Side-chain changes in a minibinder against a bacterial DUF1214 protein

Target, a bacterial DUF1214 domain-containing protein: MEALVVEVRPPACDYWMFALHNHWLESLDYRFRKIHVNKHTAAYRPDGTVQIVVAARDPGLPNWLDPCGHRSGTMCLRWIRAKTHPDPVTRVVKLTYRGAPLKDIE

Starting binder: GKRYYYDSQFIEARLLLRPGEDVDEAEAELLAEFEAFLAARGLPGVPIEIERDPNGIDLIARVTVLIVEDDDDN

Structure prediction before any mutation:
Amino acid sequence: MEALVVEVRPPACDYWMFALHNHWLESLDYRFRKIHVNKHTAAYRPDGTVQIVVAARDPGLPNWLDPCGHRSGTMCLRWIRAKTHPDPVTRVVKLTYRGAPLKDIE
Amino acid sequence: GKRYYYDSQFIEARLLLRPGEDVDEAEAELLAEFEAFLAARGLPGVPIEIERDPNGIDLIARVTVLIVEDDDDN
């Protein structure tokens, strides 16, 4: 299973959010699926970084988002009232599910 | 003064390549879709960075949109 891994250190800010967009408007299922995470719902690593994983099946990771079956998709990361605008590091990896939840991707 | 960004948006689109797909056509498709997405969000004509993933898995389009607010330290 391929997954998009998104990693970032959120700066001090009033708010931030990460959301998946596009091509999902035709299915009611996206209203019950995880397609966004924000400053208040994210699970943070002890060092203050956040890893978000976009994958077609739940990998057992805290910040999982569902791309809803599309071969293309758009993501938007917003920082509201921040002094910096760090870019996330993004990469596609292959995940092998072996019946136990993953702790973290690398 | 110090600069604050009222809103900073990093927007990335990815298109997963199929085996044997014409990459130049796929890039044109991704660009057209992303331009339409940006225009629909009130962001027509922003510079788009296109790249091919080094592992050949997908195509990537990115923009960064910054809305700067006057600082409050004067």

All structures here are predicted, and each effect on binding is a computed judgment of the modelled interface, not a measurement.

Step 1. Changing glutamine 9 to arginine and phenylalanine 10 to tryptophan leaves the prediction about level, so the starting design remains the baseline. In the binder's first strand, Trp10 keeps its backbone bond to target Leu77 and adds contact with Met75 and Thr90. Arg9, however, puts positive charge beside target Arg78, which may cancel any gain.

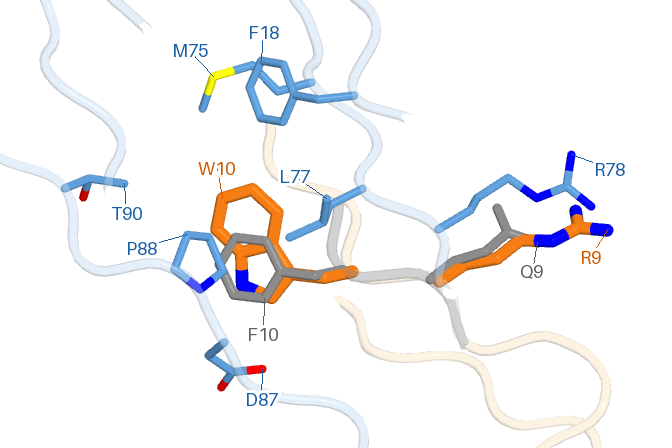
Phenylalanine 10 to tryptophan and glutamine 9 to arginine near target Met75, Leu77 and Arg78, with old side chains gray, new ones orange and the target blue. Here and below, any dashes link polar atoms that lie close in one sampled model; the discussion ignores those that don't recur across predictions.

Step 2. Alanine 13 to lysine with threonine 64 to lysine is computed to be favorable and becomes the baseline. Lys13 only grazes the target around Thr74. In the third strand, where threonine hardly reached the target, Lys64 forms a salt bridge with Asp87 and a hydrogen bond to the His85 backbone. These bonds plausibly help, though neither lysine is tested alone.

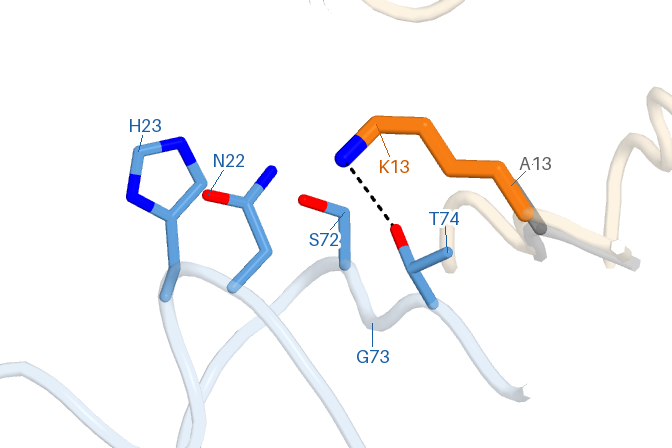
Alanine 13 to lysine beside target His23, Ser72, Gly73 and Thr74.

Step 3. With glutamate 12 to aspartate and arginine 14 to glutamate, the design comes out behind in the prediction. Both first-strand positions keep their backbone pairing, but position 14 loses its hydrogen bond to target Thr90 while gaining one involving the backbone at Ser72. The shorter, oppositely charged side chain may suit this spot less well.

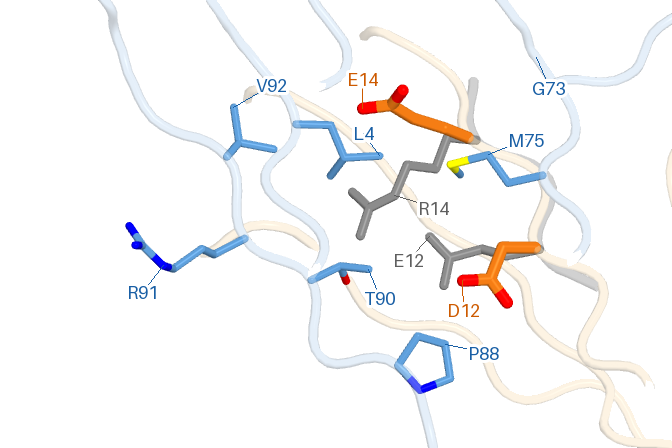
Arginine 14 to glutamate and glutamate 12 to aspartate near target Leu4, Met75 and Thr90.

Step 4. Aspartate 7 to tyrosine, serine 8 to aspartate, leucine 15 to phenylalanine and lysine 64 to arginine give a design expected to be a much weaker binder. The model cannot place it reliably. In the baseline, binder Ser8 and Lys64 both bond to target His85, and Asp7 to the Arg81 backbone, so disturbing them together may be costly.

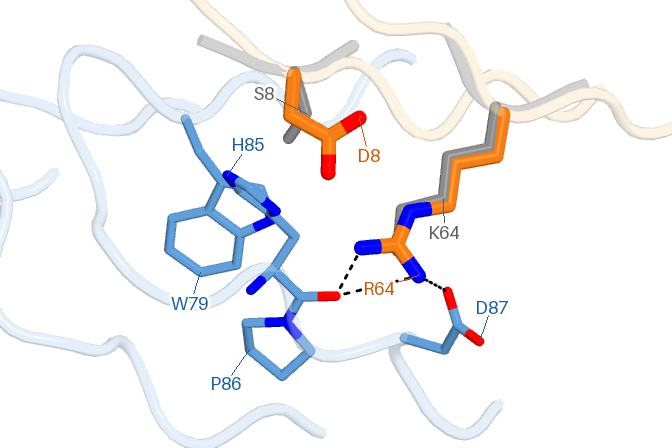
Serine 8 to aspartate and lysine 64 to arginine near target Trp79, His85 and Asp87.

Step 5. Glutamate 12 to proline plus aspartate 58 to valine is far inferior by the score, with no dependable binding arrangement. Binder Asp58 only brushes target Val92, but Glu12 pairs its backbone with target Met75. Proline lacks the amide hydrogen used in strand pairing and distorts strands, making it the likelier cause.

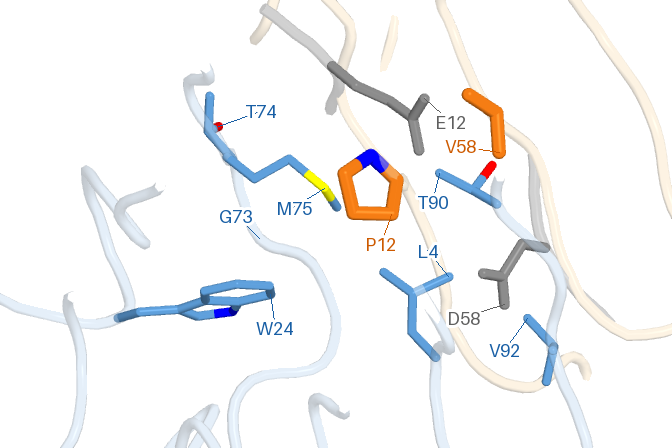
Glutamate 12 to proline and aspartate 58 to valine, laid onto the earlier pose near target Met75 and Val92.

Step 6. Phenylalanine 10 to leucine and leucine 17 to lysine are together predicted to bind much more weakly, and the binder's placement becomes uncertain. Its Phe10 ring rests against target Pro88, while Leu17, in a loop, scarcely meets Arg71. Losing the ring or bringing a positive charge near that arginine could each contribute.

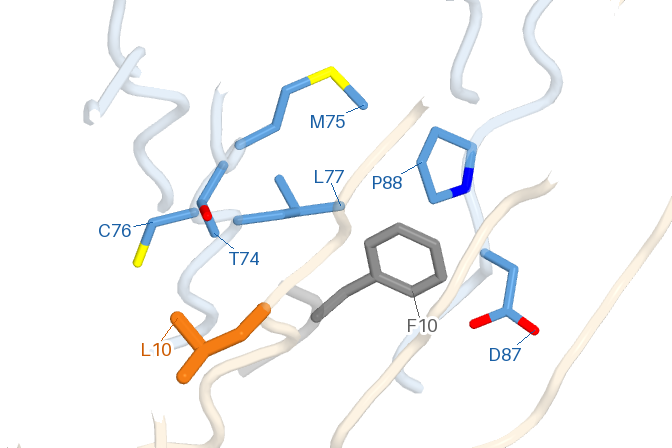
Phenylalanine 10 to leucine near target Leu77, Asp87 and Pro88.

Step 7. Tyrosine 6 to isoleucine, lysine 13 to phenylalanine, leucine 15 to glutamate and aspartate 58 to valine come out far behind in the prediction. The binder shifts, position 6 loses its backbone bonds to target Arg81, Ala82 and His85, and position 15 leaves Arg71. Phe13 settles against target His23 and Thr74, apparently too little to offset the loosened strand.

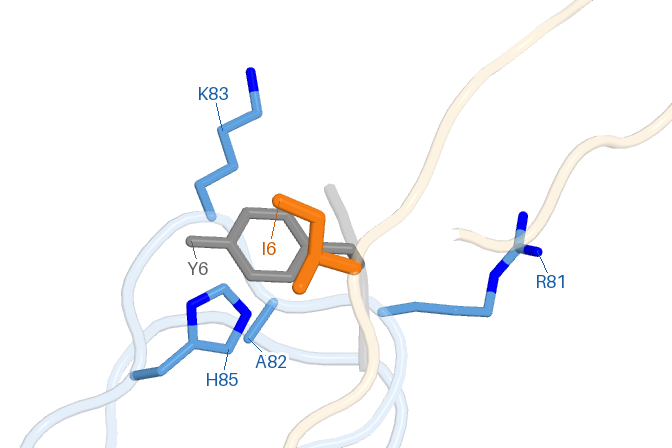
Tyrosine 6 to isoleucine beside target Arg81, Ala82, Lys83 and His85.

Step 8. Glutamate 35 to leucine with aspartate 53 to phenylalanine is superior by the score and is carried forward. Neither new residue, in the binder's helix and second strand respectively, holds a steady contact with the target. Binder Arg62 gains a salt bridge to target Asp87 while a few first-strand contacts disappear, so the contacts offer no clear explanation.

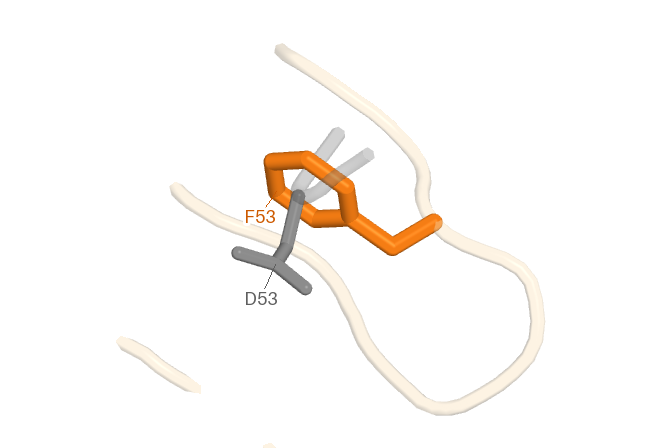
Aspartate 53 to phenylalanine, with the old binder laid onto the new pose and no target residue close enough to draw.

Step 9. Tyrosine 6 to arginine, phenylalanine 10 to tyrosine, leucine 15 to isoleucine and leucine 17 to glutamine are computed to be unfavorable. The last three positions keep their contacts. Arg6 loses the backbone bond to target Ala82 and the contact with His85, and binder Lys13 loses a hydrogen bond to target Thr74 seen in the baseline. These losses may account for the decline.

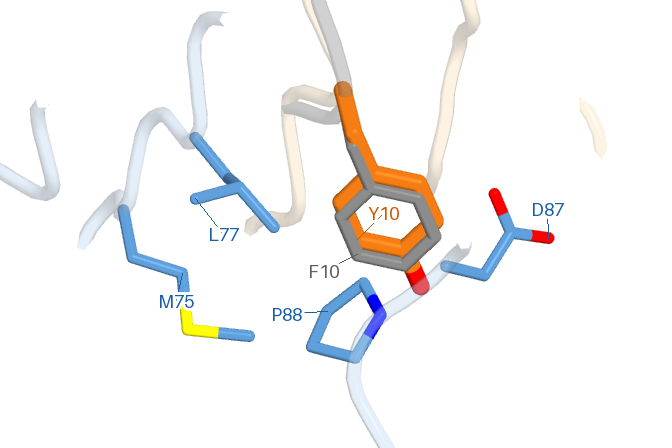
Phenylalanine 10 to tyrosine near target Met75, Leu77, Asp87 and Pro88.

Step 10. A much weaker binder is expected from tyrosine 6 to leucine, aspartate 7 to serine, leucine 15 to lysine and leucine 16 to isoleucine. The binder moves, and position 6 no longer pairs with target Arg81. At the strand's other end, Lys15 makes only glancing contact with target Arg71 and Ser72, where leucine fitted closely. Charge repulsion from Arg71 is one possible reason.

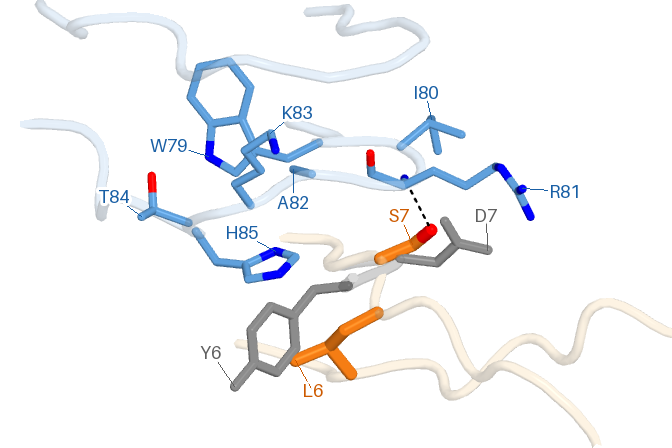
Tyrosine 6 to leucine and aspartate 7 to serine along target Ile80, Arg81, Ala82 and His85.

Step 11. Lysine 13 to leucine with leucine 15 to arginine is computed to be strongly unfavorable, and no trustworthy complex emerges. Leucine cannot make the side-chain hydrogen bond that lysine offers target Thr74. Arginine again replaces a nonpolar neighbor of target Arg71 with a like charge. Either could be responsible.

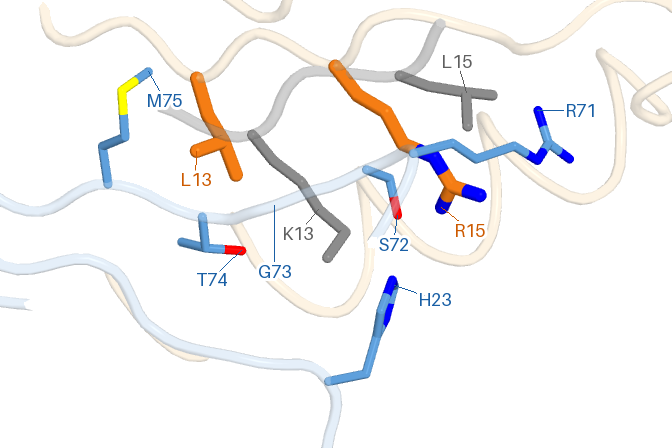
Lysine 13 to leucine and leucine 15 to arginine, laid onto the earlier pose near target Arg71, Ser72 and Thr74.

Step 12. Glutamate 25 to alanine, phenylalanine 53 back to aspartate, aspartate 58 to serine and valine 63 to serine are predicted to make the design bind more tightly, and it becomes the baseline. None of these helix and strand positions touches the target consistently, before or after. Binder Lys64 gains a hydrogen bond to target His85, so the benefit may be indirect. Phe53 is evidently dispensable in this combination.

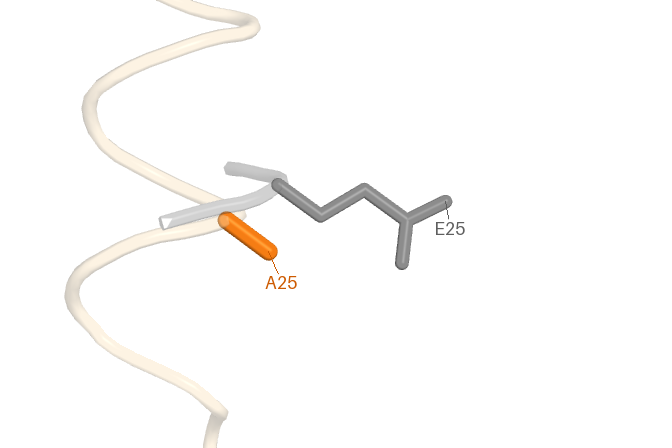
Glutamate 25 to alanine, with no target residue near enough to be shown.

Step 13. Phenylalanine 34 to leucine plus arginine 62 to valine comes out behind in the prediction. Position 34, in the helix, has no lasting target contact. Binder Arg62 lies against target Asp87 and forms a salt bridge with it, whereas the short valine hardly reaches it. That lost contact may matter, as may altered packing within the binder.

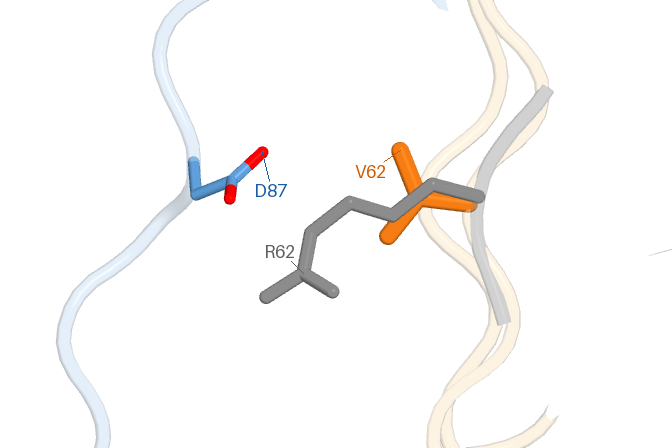
Arginine 62 to valine opposite target Asp87.

Step 14. Tyrosine 6 to phenylalanine with glutamine 9 to phenylalanine is inferior by the score. Phe6 preserves the backbone bonds to target Arg81 and Ala82 and still lies against Lys83 and His85. Phe9 only skims target Arg78, which glutamine contacted well. This points tentatively to position 9, although the missing tyrosine hydroxyl could also count.

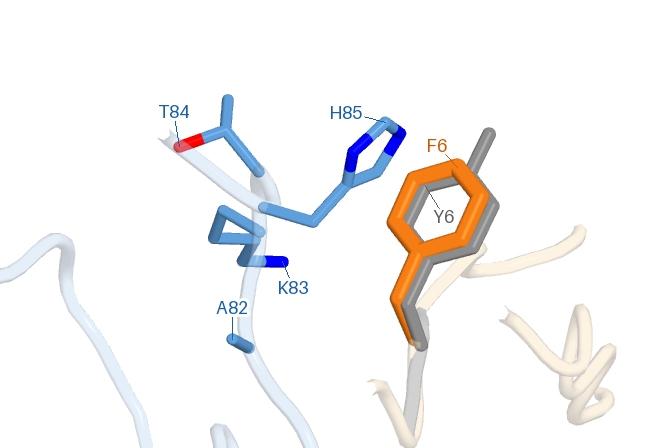
Tyrosine 6 to phenylalanine beside target Ala82, Lys83, Thr84 and His85.

Step 15. Weaker binding is predicted for tyrosine 5 to glutamate, aspartate 7 to valine, glutamate 12 to methionine and arginine 18 to phenylalanine. Met12 adds contact with target Thr90, and Phe18 removes a like charge beside Arg71. However, positions 5 and 7 lose their hold on target Arg81, and binder Lys64 leaves His85. The losses seem to outweigh the gains.

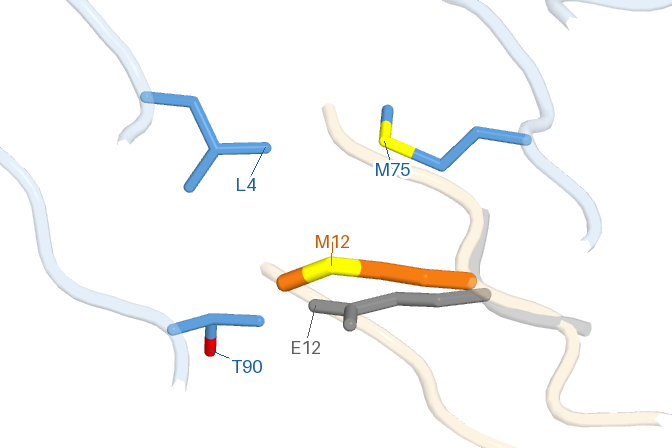
Glutamate 12 to methionine near target Leu4, Met75 and Thr90.

Step 16. Serine 8 to phenylalanine with arginine 62 to tyrosine makes essentially no computed difference, and the baseline stays. Phe8 keeps its backbone pairing and nestles among target Leu77, Trp79, His85 and Pro88. Tyr62 still touches target Asp87 but cannot form the salt bridge, and binder Lys64 loses its bond to His85. Added nonpolar contact may balance the lost polar bonds.

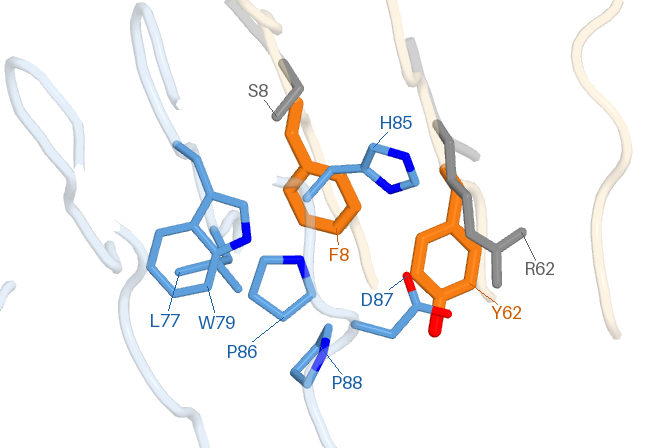
Serine 8 to phenylalanine and arginine 62 to tyrosine among target Leu77, Trp79, His85, Asp87 and Pro88.

Step 17. Aspartate 7 to tryptophan, phenylalanine 10 to arginine, glutamate 12 to valine and asparagine 55 to lysine fall far behind in the prediction. Arg10 forms a salt bridge with target Asp87, and Lys55, in a loop, forms one with target Glu2. Yet the ring at position 10 is gone, as are the hydrogen bonds from binder positions 7 and 13 to target Arg81 and Thr74. New charge pairs apparently cannot make up for these losses.

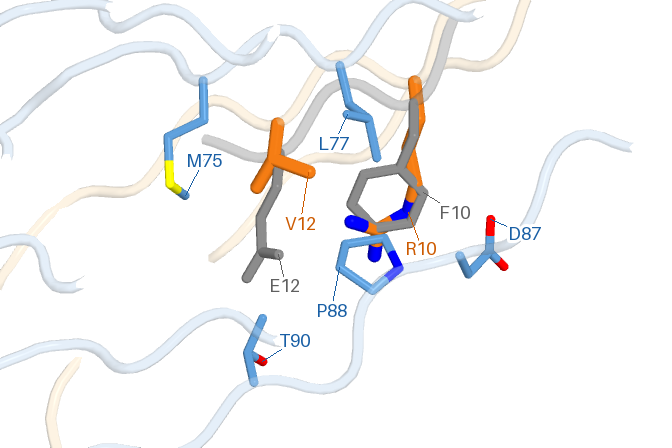
Phenylalanine 10 to arginine and glutamate 12 to valine near target Met75, Asp87 and Pro88.

The best design is the baseline from step 12, which is far superior to the start by the score and has a confidently modelled interface. It carries Lys13, Ala25, Leu35, Ser58, Ser63 and Lys64, with Asp53 restored.

Final binder: GKRYYYDSQFIEKRLLLRPGEDVDAAEAELLAEFLAFLAARGLPGVPIEIERDPNGISLIARSKVLIVEDDDDN

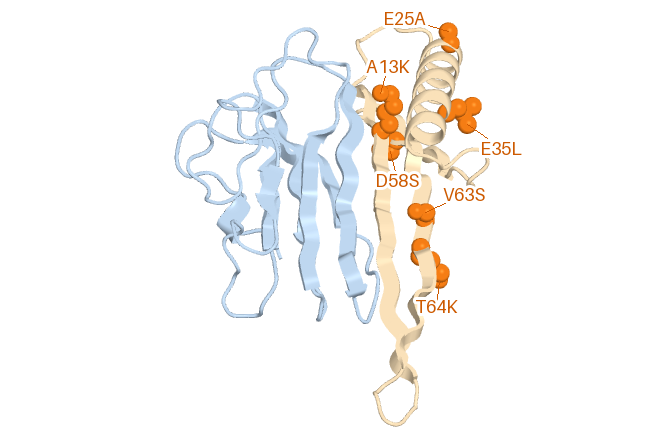
The final complex, with the target pale blue, the binder pale orange and side chains that differ from the start as orange spheres.

The predictions favor a binder that lays an unbroken strand along target Arg71 to Ala82, pairing through the backbone at binder positions 6, 8, 10, 12, 14 and 16. Because every step combines changes, the side-chain preferences are inferences. They point to Tyr6 against target Lys83 and His85, Asp7 bonding to Arg81, Gln9 beside Arg78, and a ring at position 10 against Pro88, either phenylalanine or possibly tryptophan. Further along, they support keeping Glu12 by target Met75, Lys13 by Thr74, Arg14 by Leu4 and Leu15 by Arg71. Position 8 can accommodate serine or phenylalanine.

Beyond that strand, the favored design sets Lys64 against target His85 and a long side chain at position 62 against Asp87. It also retains the Glu21 and Glu69 salt bridges to target Arg71 and Arg81, and Phe37 against His21 and Thr74, none of which is varied. The predictions argue against proline in the pairing strand, nonaromatic residues at positions 6 and 10, charge at position 15, and giving up established contacts for new salt bridges.